# Designing a nanobody against a Peniophora DUF6593 protein

A binding site made of strands and adjoining loops poses a mixed chemical problem. Nonpolar side chains lie among serines, threonines and acidic residues, so a binder has to cover greasy surface while replacing the hydrogen bonds that polar groups would otherwise make with water. Here that site belongs to a DUF6593 domain-containing protein from an unclassified Peniophora, and the binder is a nanobody (VHH).

Target sequence: MRLIFSSDYLTDTVLLDDQNRQIYATTSSTFERHTEVLKFGYEGPSNLATVNFHNWSPDTIVMGGQELEAKAYLGKPSWLSSRRVFTAANGTAYEWNPEAIGNTWTLSFLNGPEVGRSHSRSLGLIGPNKHPPYLEFSDDPRVLGSLDELVVTYVYLRIRQEKQRRNRRNNALQ

Starting nanobody: QVQLVESGGGLVQVGGSLRLSCVVSGSISHPGLMGWYRQAPGKRREMVADILTAGYAIYAGSVKGRFTISRDNAKKTSYLQMNNVKPEDTGVYYCRLLQTDDYWGQGTQVTVSS

Predicted structure:
Amino acid sequence: MRLIFSSDYLTDTVLLDDQNRQIYATTSSTFERHTEVLKFGYEGPSNLATVNFHNWSPDTIVMGGQELEAKAYLGKPSWLSSRRVFTAANGTAYEWNPEAIGNTWTLSFLNGPEVGRSHSRSLGLIGPNKHPPYLEFSDDPRVLGSLDELVVTYVYLRIRQEKQRRNRRNNALQ
Amino acid sequence: QVQLVESGGGLVQVGGSLRLSCVVSGSISHPGLMGWYRQAPGKRREMVADILTAGYAIYAGSVKGRFTISRDNAKKTSYLQMNNVKPEDTGVYYCRLLQTDDYWGQGTQVTVSS
Repeated sequence: MRLIFSSDYLTDTVLLDDQNRQIYATTSSTFERHTEVLKFGYEGPSNLATVNFHNWSPDTIVMGGQELEAKAYLGKPSWLSSRRVFTAANGTAYEWNPEAIGNTWTLSFLNGPEVGRSHSRSLGLIGPNKHPPYLEFSDDPRVLGSLDELVVTYVYLRIRQEKQRRNRRNNALQ
Repeated sequence: QVQLVESGGGLVQVGGSLRLSCVVSGSISHPGLMGWYRQAPGKRREMVADILTAGYAIYAGSVKGRFTISRDNAKKTSYLQMNNVKPEDTGVYYCRLLQTDDYWGQGTQVTVSS
């Protein structure tokens, strides 16, 4: 299964399937303090989750009417690890792993095989054909049954990564 | 306390044009997704168009190429430009603001006459 991004901005994009149908979207507040993840249904979009970024308190994810602390929901295997582990509502445990080069994140079952991957925009100059950014997930029923949470966790992790990279760059310029 | 106020509805001839406006009054925490929905008598409310904060627009197939949604974030306003209107475009048009909360206007009547 693939979800194709309509833009390069994770904070203001639609995610489309291979039939060009809108499945998810994102909107964000000024300064990206709040990002809504919306899900398209038969009667249009509804709020799936709101991701809240804070400077001096823990980030939170509001989903299903409940507010979750992001660090509790997406745990690190160790304090030095860039990997994040979570258990979806269907009981399936996953690990998101940022690859060392570029913006790629891989998804695996916890202690299991890769079941998903992000793909950055390709201009077709070297390697794969030209394509927009997209998410790729296994068709395993456990993965498809977790899709909402996989999209929400990916959006959170990528935005937090971009905020951390911007902060490091800004500090280096001082 | 948040209110969405539609304007610009009325009577329009087949093939004609009409522009709807929706102003958000009150305090909102962030811009969200804005949209236009419509309902004809005896039918379900259906999506006409949605627009993301930076302007990415989504249209129902029945209005694609004829209607244009836009927004002015500084004025907290969305617009629906309806061109080449058809009898099936007749109905009550509702403005929507979707964020964490889901807000709807009271609606404005659009009637397409021959």

Every structure here is computed, and every binding outcome is inferred from those models rather than measured. Residues are numbered sequentially along each chain, without an antibody numbering scheme. Each variant is made from the running best and compared with it, and all substitutions are in the binder's loops, CDR1, CDR2 and CDR3.

## CDR2 and its fellow loops

Variant 1. What happens when His30 to Gln and Leu33 to Gly in CDR1 are combined with Tyr56 to Ala in CDR2?

Result: Predicted affinity decreases sharply, and the starting design remains the running best. Originally, His30 hydrogen-bonds to target Glu36, Leu33 rests against target Leu38 and Pro45, and Tyr56 covers target Ser6 and Val14. The variant cannot be placed reliably on the target. Lost nonpolar surface is a plausible cause, though no substitution is isolated.

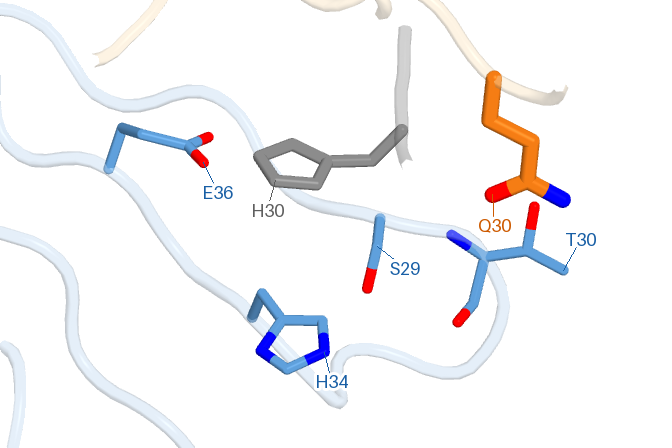
His30 to Gln, laid onto the earlier pose, with the old side chain gray, the new one orange, and target Ser29, His34 and Glu36 blue. Throughout, dashed lines are the polar contacts of just the one model drawn; some don't hold up in repeat predictions, and the text doesn't count them.

Variant 2. What does Ala54 to Lys do in CDR2?

Result: The predicted effect is positive, and this becomes the running best. Lys54 keeps alanine's backbone hydrogen bond to target Asp12 and also lies against that residue. A longer, positively charged side chain probably suits this acidic spot, although no salt bridge appears in this model.

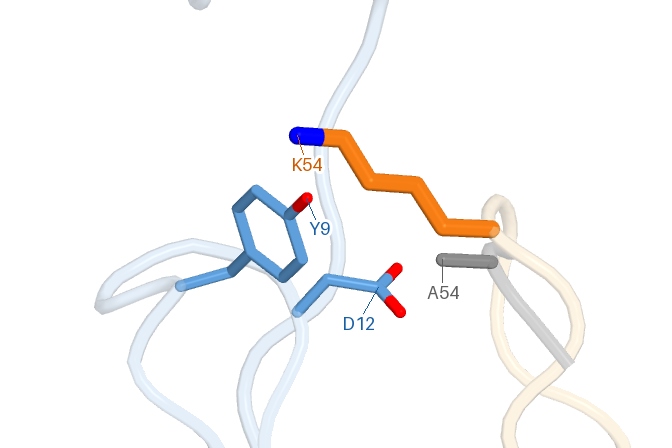
Ala54 to Lys beside target Tyr9 and Asp12.

Variant 3. How does Arg96 to Lys in CDR3 fare?

Result: It is strongly disfavored by the calculation and is dropped. Both side chains hydrogen-bond to the backbone of target Pro45, so the contacts do not explain the loss. Arginine's longer reach and flat guanidinium group may supply a geometry that lysine cannot, despite the shared charge.

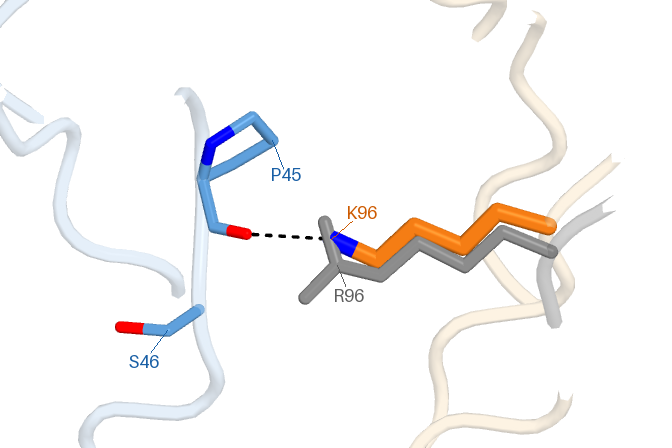
Arg96 to Lys near target Pro45 and Ser46.

Variant 4. What follows from Thr53 to Gln, Lys54 to Asn and Tyr56 to Leu, all in CDR2?

Result: The predicted effect is strongly negative, so none is kept. Thr53 hydrogen-bonds with target Asp12, Thr27 and Ser28, whereas Gln53 only grazes them. Asn54 still engages target Asp12, and Leu56 retains target Val14 but loses target Ser6. The lost hydrogen bonds or the removed positive charge could be responsible.

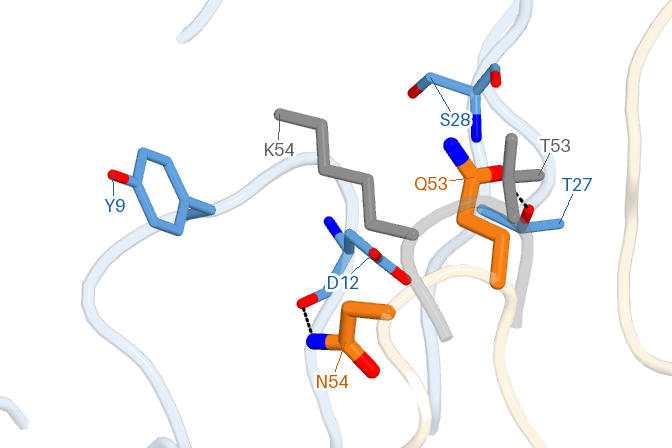
Thr53 to Gln and Lys54 to Asn, with target Tyr9, Asp12, Thr27 and Ser28.

Variant 5. What about Ile28 to Leu in CDR1, with Thr53 to Asn and Ile58 to Leu in CDR2?

Result: Predicted affinity increases, and all three enter the running best. Asn53 preserves the backbone hydrogen bonds to target Asp12 and Thr27 and still bonds to the backbone of target Ser28. Leu58 adds target Gln22 to the existing contacts with target Val14 and Phe40, while position 28 has no lasting contact before or after. Elsewhere, binder Tyr56 gains a hydrogen bond to target Ser6 and binder His30 loses some packing. CDR2 may fit better overall, but the credit belongs to the group.

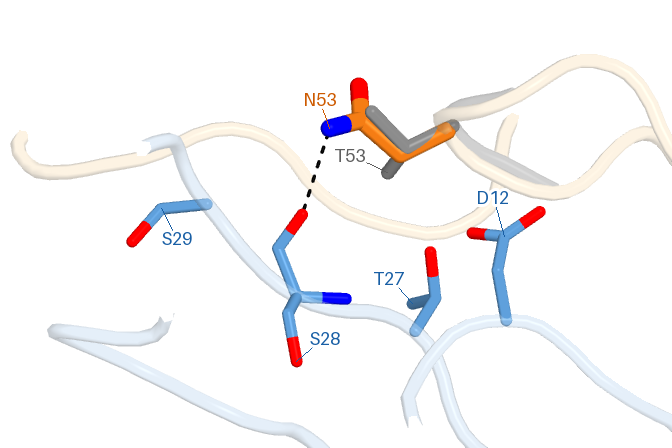
Thr53 to Asn among target Asp12, Thr27, Ser28 and Ser29.

## CDR1 and CDR3 along the target's strands

Variant 6. How does CDR1 respond to His30 to Arg, Pro31 to Thr and Leu33 to Trp?

Result: The calculation strongly disfavors the set, and the running best stands. Arg30 turns histidine's hydrogen bond with target Glu36 into a salt bridge, and Trp33 reaches beyond leucine's partners to target Ala25 and Phe40. Thr31, however, loses proline's close fit against target Ser29. These contacts do not readily explain so large a loss, though tryptophan's bulk may strain the fit.

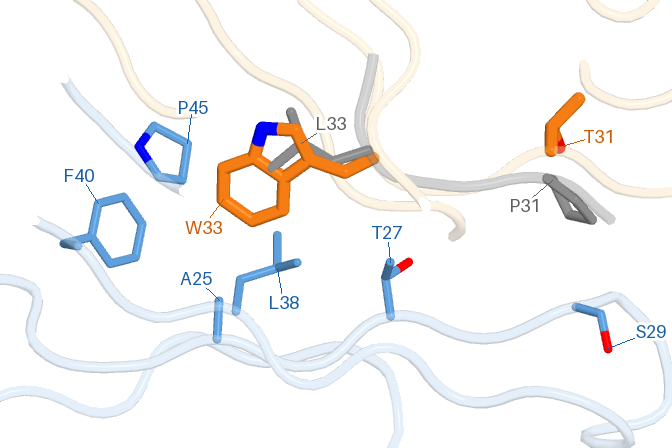
Leu33 to Trp and Pro31 to Thr, with target Ala25, Ser29, Leu38, Phe40 and Pro45.

Variant 7. What comes of Leu33 to Gln in CDR1, Asp50 to Asn in CDR2 and Arg96 to Leu in CDR3?

Result: Predicted affinity decreases greatly, and the variant is set aside. No dependable binding arrangement emerges. Gln33 would bring a polar amide to nonpolar target Leu38 and Pro45, and the Leu96 side chain cannot replace arginine's hydrogen bond to that proline's backbone. Either could matter, whereas binder Asp50 has only marginal contact to lose.

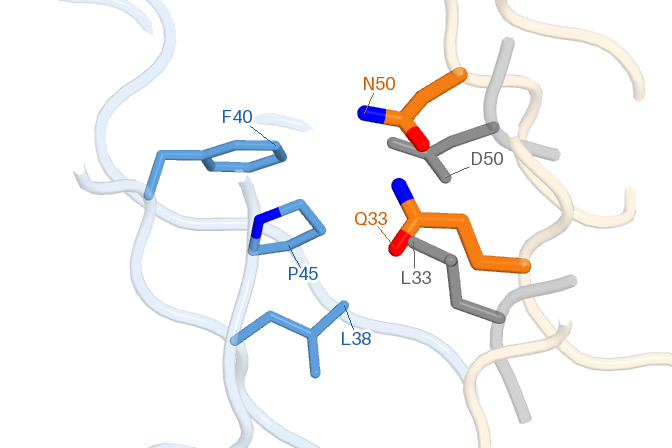
Leu33 to Gln and Asp50 to Asn near target Leu38, Phe40 and Pro45.

Variant 8. What happens with Pro31 to Lys in CDR1, plus Leu98 to Met and Thr100 to Tyr in CDR3?

Result: The predicted effect is large and negative, leaving the running best unchanged. Lys31 adds contact with target Ser28, while Met98 trades target Pro45 for Asn47. Tyr100 hydrogen-bonds to target His34 instead of Thr50, and binder His30 loses its hold on target His34 and Glu36. The new side chains may displace established interactions.

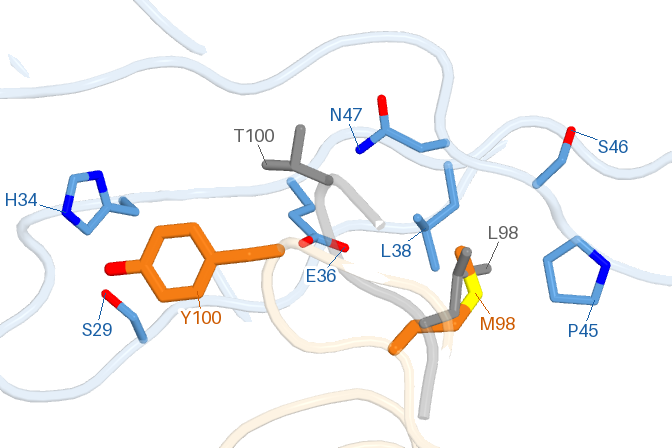
Leu98 to Met and Thr100 to Tyr, with target His34, Glu36, Leu38, Pro45 and Asn47.

Variant 9. How do His30 to Tyr and Pro31 to Ser in CDR1 fare alongside Tyr56 to Leu in CDR2?

Result: The combination is favored by the calculation and becomes the running best. Where Pro31 rests only on target Ser29, Ser31 also meets target Ser28, His34 and Glu36. It hydrogen-bonds to that glutamate and, through its backbone, to target Thr27. Binder Ser29 gains contact with target His34, while Tyr30 and Leu56 largely give up their predecessors' contacts. Serine offers a hydroxyl and a backbone NH that proline lacks, a plausible source of the gain that this variant does not isolate.

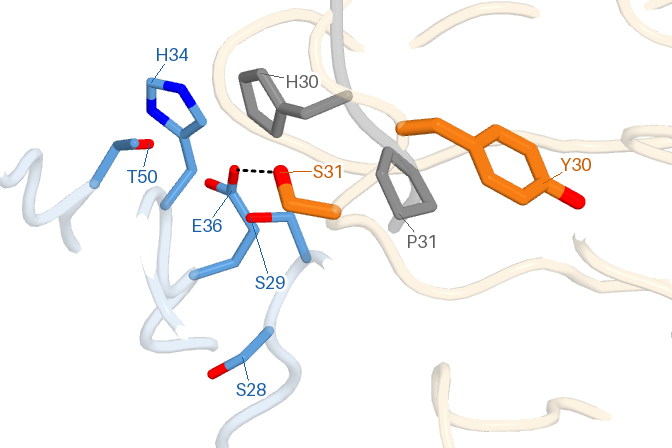
Pro31 to Ser and His30 to Tyr beside target Ser28, Ser29, His34 and Glu36.

Variant 10. What is the effect of Ser29 to Gly and Ser31 to Ala in CDR1, with Leu56 to Pro in CDR2?

Result: Predicted affinity decreases steeply, and nothing is carried forward. Gly29 loses target His34, Ala31 loses the hydrogen bonds to target Thr27 and Glu36, and position 56 stays peripheral. The salt bridge from binder framework Arg44 to target Glu43 also disappears. Removing the hydroxyls may loosen CDR1, while glycine and proline could alter loop shape.

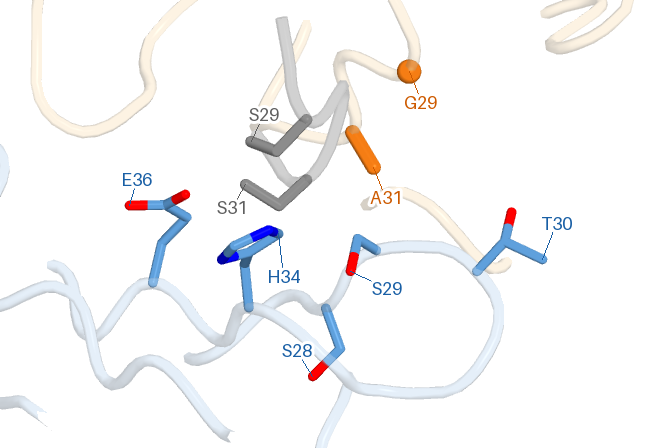
Binder Ser31 to Ala and Ser29 to Gly, with target Ser28, Ser29, His34 and Glu36.

Variant 11. What does Tyr30 to Leu do by itself in CDR1?

Result: The predicted effect is about neutral, and Tyr30 stays. Either side chain merely brushes target Ser29. Elsewhere, gains and losses appear to balance: binder Lys54 forms a salt bridge with target Asp12 and hydrogen bonds to target Ser28 appear, but binder Ser29 and Ser31 lose contact with target His34.

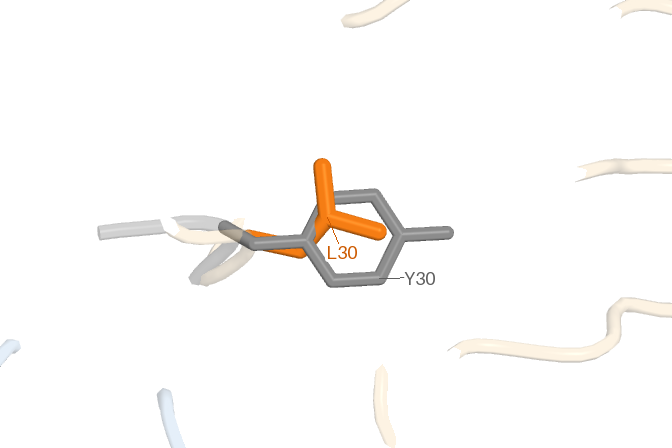
Tyr30 to Leu, with no target residue close enough to be drawn.

Variant 12. What follows from Ser31 to Glu in CDR1, with Leu98 to Ile and Gln99 to Asp in CDR3?

Result: This set is heavily disfavored by the calculation and is discarded. Glu31 hydrogen-bonds to target Thr30 in place of Thr27 and Glu36. Ile98 keeps target Pro45 but loses Leu38 and Ser46, while Asp99 retains glutamine's contacts with target Glu36 and Asn47. Repulsion between the added carboxylates and target Glu36 may compound the reduced packing.

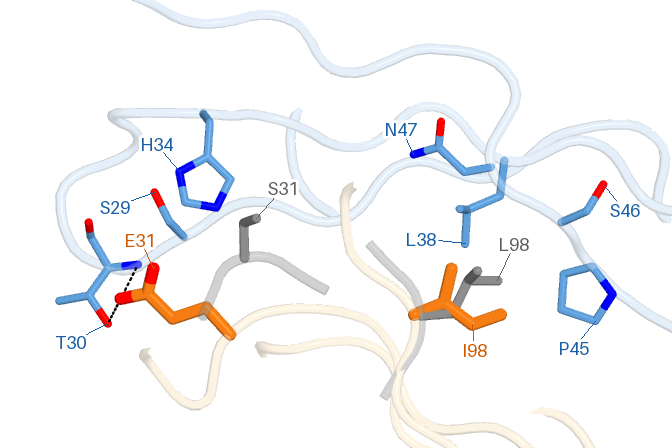
Ser31 to Glu and Leu98 to Ile, with target Ser29, Thr30, Leu38 and Pro45.

## Around target Leu38 and Pro45

Variant 13. How does the design respond to Leu33 to Ile in CDR1, Asn53 to Asp in CDR2 and Arg96 to Tyr in CDR3?

Result: The predicted effect is strongly negative, and the running best holds. Beforehand, Leu33 touches target Leu38, Asn53 bonds to target Asp12 and Thr27, and Arg96 bonds to target Pro45. Afterward, the binder's placement is too uncertain to assign contacts. An acid beside target Asp12 and the missing arginine are both reasonable suspects.

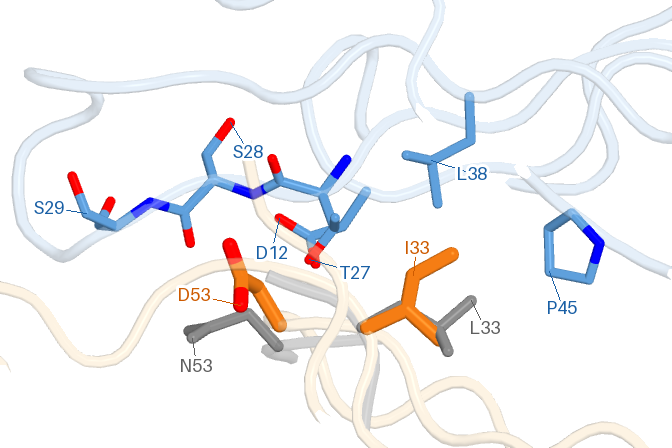
Leu33 to Ile and Asn53 to Asp, laid onto the earlier pose, with target Asp12, Thr27, Leu38 and Pro45.

Variant 14. What about Ser29 to Asp in CDR1, Leu58 to Met in CDR2 and Leu98 to Lys in CDR3?

Result: There is a large decrease in predicted affinity, so the variant is dropped. Asp29 leaves target His34 for a hydrogen bond to target Thr30. Met58 loses target Val14 and Phe40, and Lys98 exchanges target Pro45 and Ser46 for Asn47. The lost nonpolar packing, together with a charge near target Leu38, probably contributes.

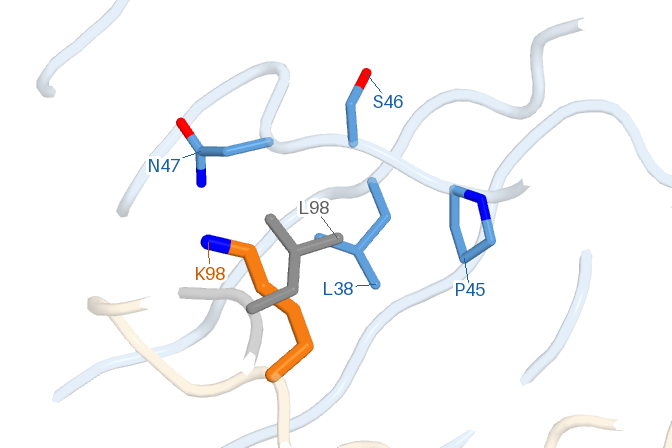
Leu98 to Lys beside target Leu38, Pro45, Ser46 and Asn47.

Variant 15. What comes of Leu52 to Phe in CDR2, with Leu98 to Ala and Thr100 to Ser in CDR3?

Result: The calculation disfavors them by a wide margin, and none is kept. In the running best, Leu52 nestles against target Asp12, Thr13 and Thr27, Leu98 covers target Leu38, Pro45 and Ser46, and Thr100 bonds to target Glu36 and Thr50. The variant yields no trustworthy complex, perhaps because it crowds one spot while underfilling another.

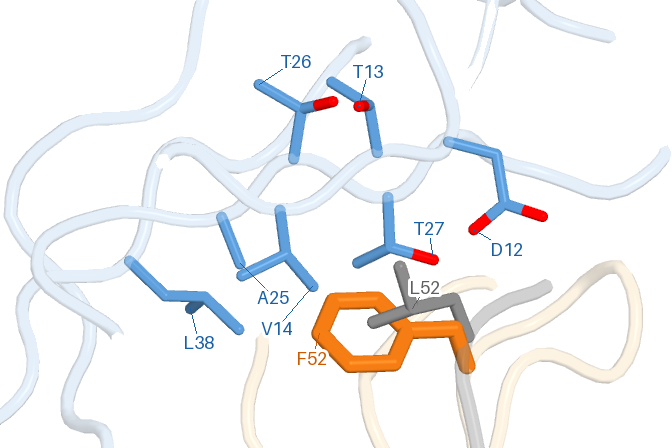
Leu52 to Phe among target Asp12, Thr13, Val14 and Thr27.

Variant 16. What does Leu98 to Phe do alone in CDR3?

Result: Predicted affinity decreases sharply, so Leu98 remains. Leucine fits against target Leu38, Pro45 and Ser46, but with phenylalanine the model finds no convincing way to dock. Since both are hydrophobic, size and shape are the likely issue.

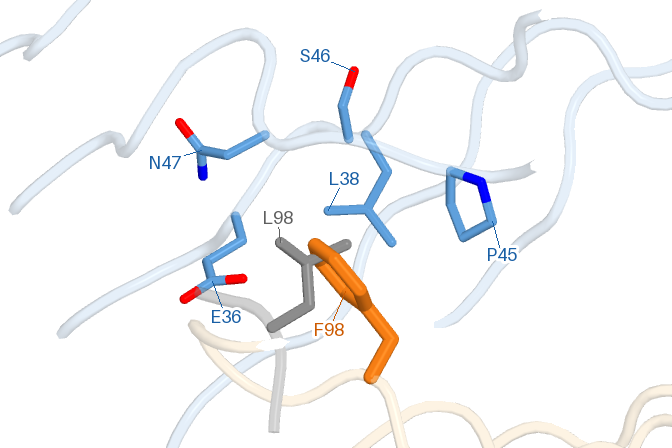
Leu98 to Phe near target Glu36, Leu38, Pro45 and Ser46.

## The surfaces near target His34 and Val14

Variant 17. How does Ser31 to Thr fare in CDR1?

Result: The predicted effect is negative, and Ser31 is retained. Thr31 preserves the hydrogen bonds to target Thr27 and Glu36 but packs only against target Ser29, and binder Ser29 loses target His34. The added methyl group may keep the loop from settling as closely.

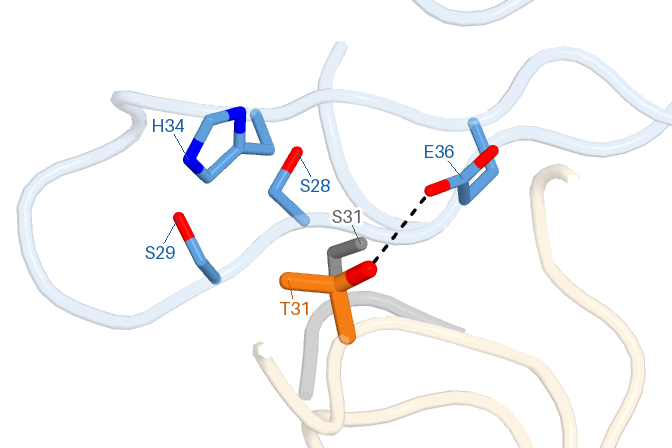
Ser31 to Thr beside target Ser28, Ser29, His34 and Glu36.

Variant 18. What happens with Ser29 to Phe in CDR1, plus Leu56 to Ser and Leu58 to Arg in CDR2?

Result: The variant is strongly disfavored by the calculation and is not adopted. Phe29 keeps target His34 and adds target Ser29, but binder Ser31 loses its backbone bond to target Thr27 and some packing. Ser56 remains marginal, and Arg58 loses target Val14. A displaced CDR1 and a more polar face over that valine could each contribute.

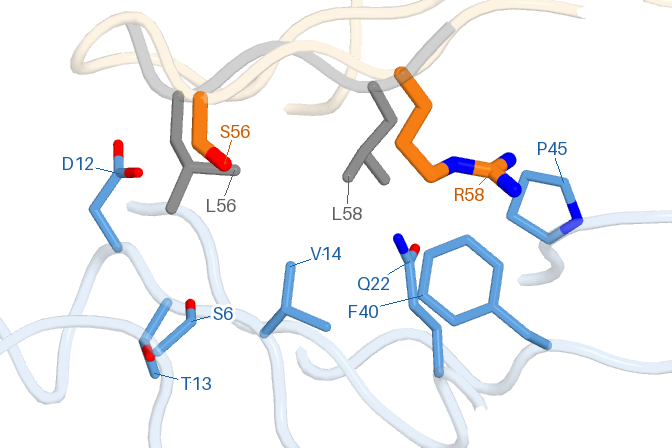
Leu58 to Arg and Leu56 to Ser, with target Ser6, Val14, Gln22 and Phe40.

## The whole interface

The overall best is variant 9, whose predicted affinity is far higher than that of the start. It carries Ile28 to Leu, His30 to Tyr, Pro31 to Ser, Thr53 to Asn, Ala54 to Lys, Tyr56 to Leu and Ile58 to Leu.

Final nanobody: QVQLVESGGGLVQVGGSLRLSCVVSGSLSYSGLMGWYRQAPGKRREMVADILNKGLALYAGSVKGRFTISRDNAKKTSYLQMNNVKPEDTGVYYCRLLQTDDYWGQGTQVTVSS

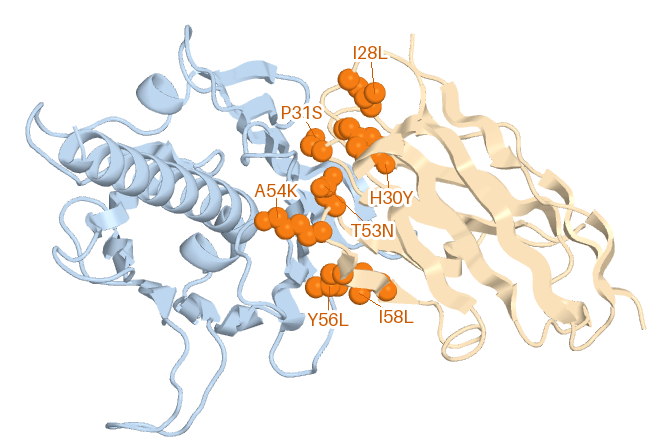
The final complex, with the target pale blue, the binder pale orange and side chains that differ from the start as orange spheres.

The predictions favor medium-sized aliphatic side chains over the target's strands. Binder Leu33 and Leu98 cover target Leu38, Leu52 meets target Thr13 and Thr27, and Leu58 covers target Val14 and Phe40. The evidence is clearest for Leu98, the only one of these tested alone.

Around that packing, they favor closely fitted polar groups. Binder position 31 suits a small hydroxyl facing target Glu36, and position 96 suits arginine facing the backbone of target Pro45. Binder Lys54 is preferred to alanine beside target Asp12, with a compact, neutral residue at 53 preserving the backbone hydrogen bonds. Binder Gln99, Thr100 and Arg44 add polar links to target Asn47, Thr50 and Glu43, respectively. Binder positions 28, 30 and 56 end up making little contact.

The predictions argue against an aromatic ring at binder position 98, and against assuming that lysine can replace Arg96 or threonine can replace Ser31. With less certainty, because the substitutions come in groups, they also favor leaving binder Leu33 intact, keeping new acids away from target Asp12 and Glu36, and keeping charge off the nonpolar patches.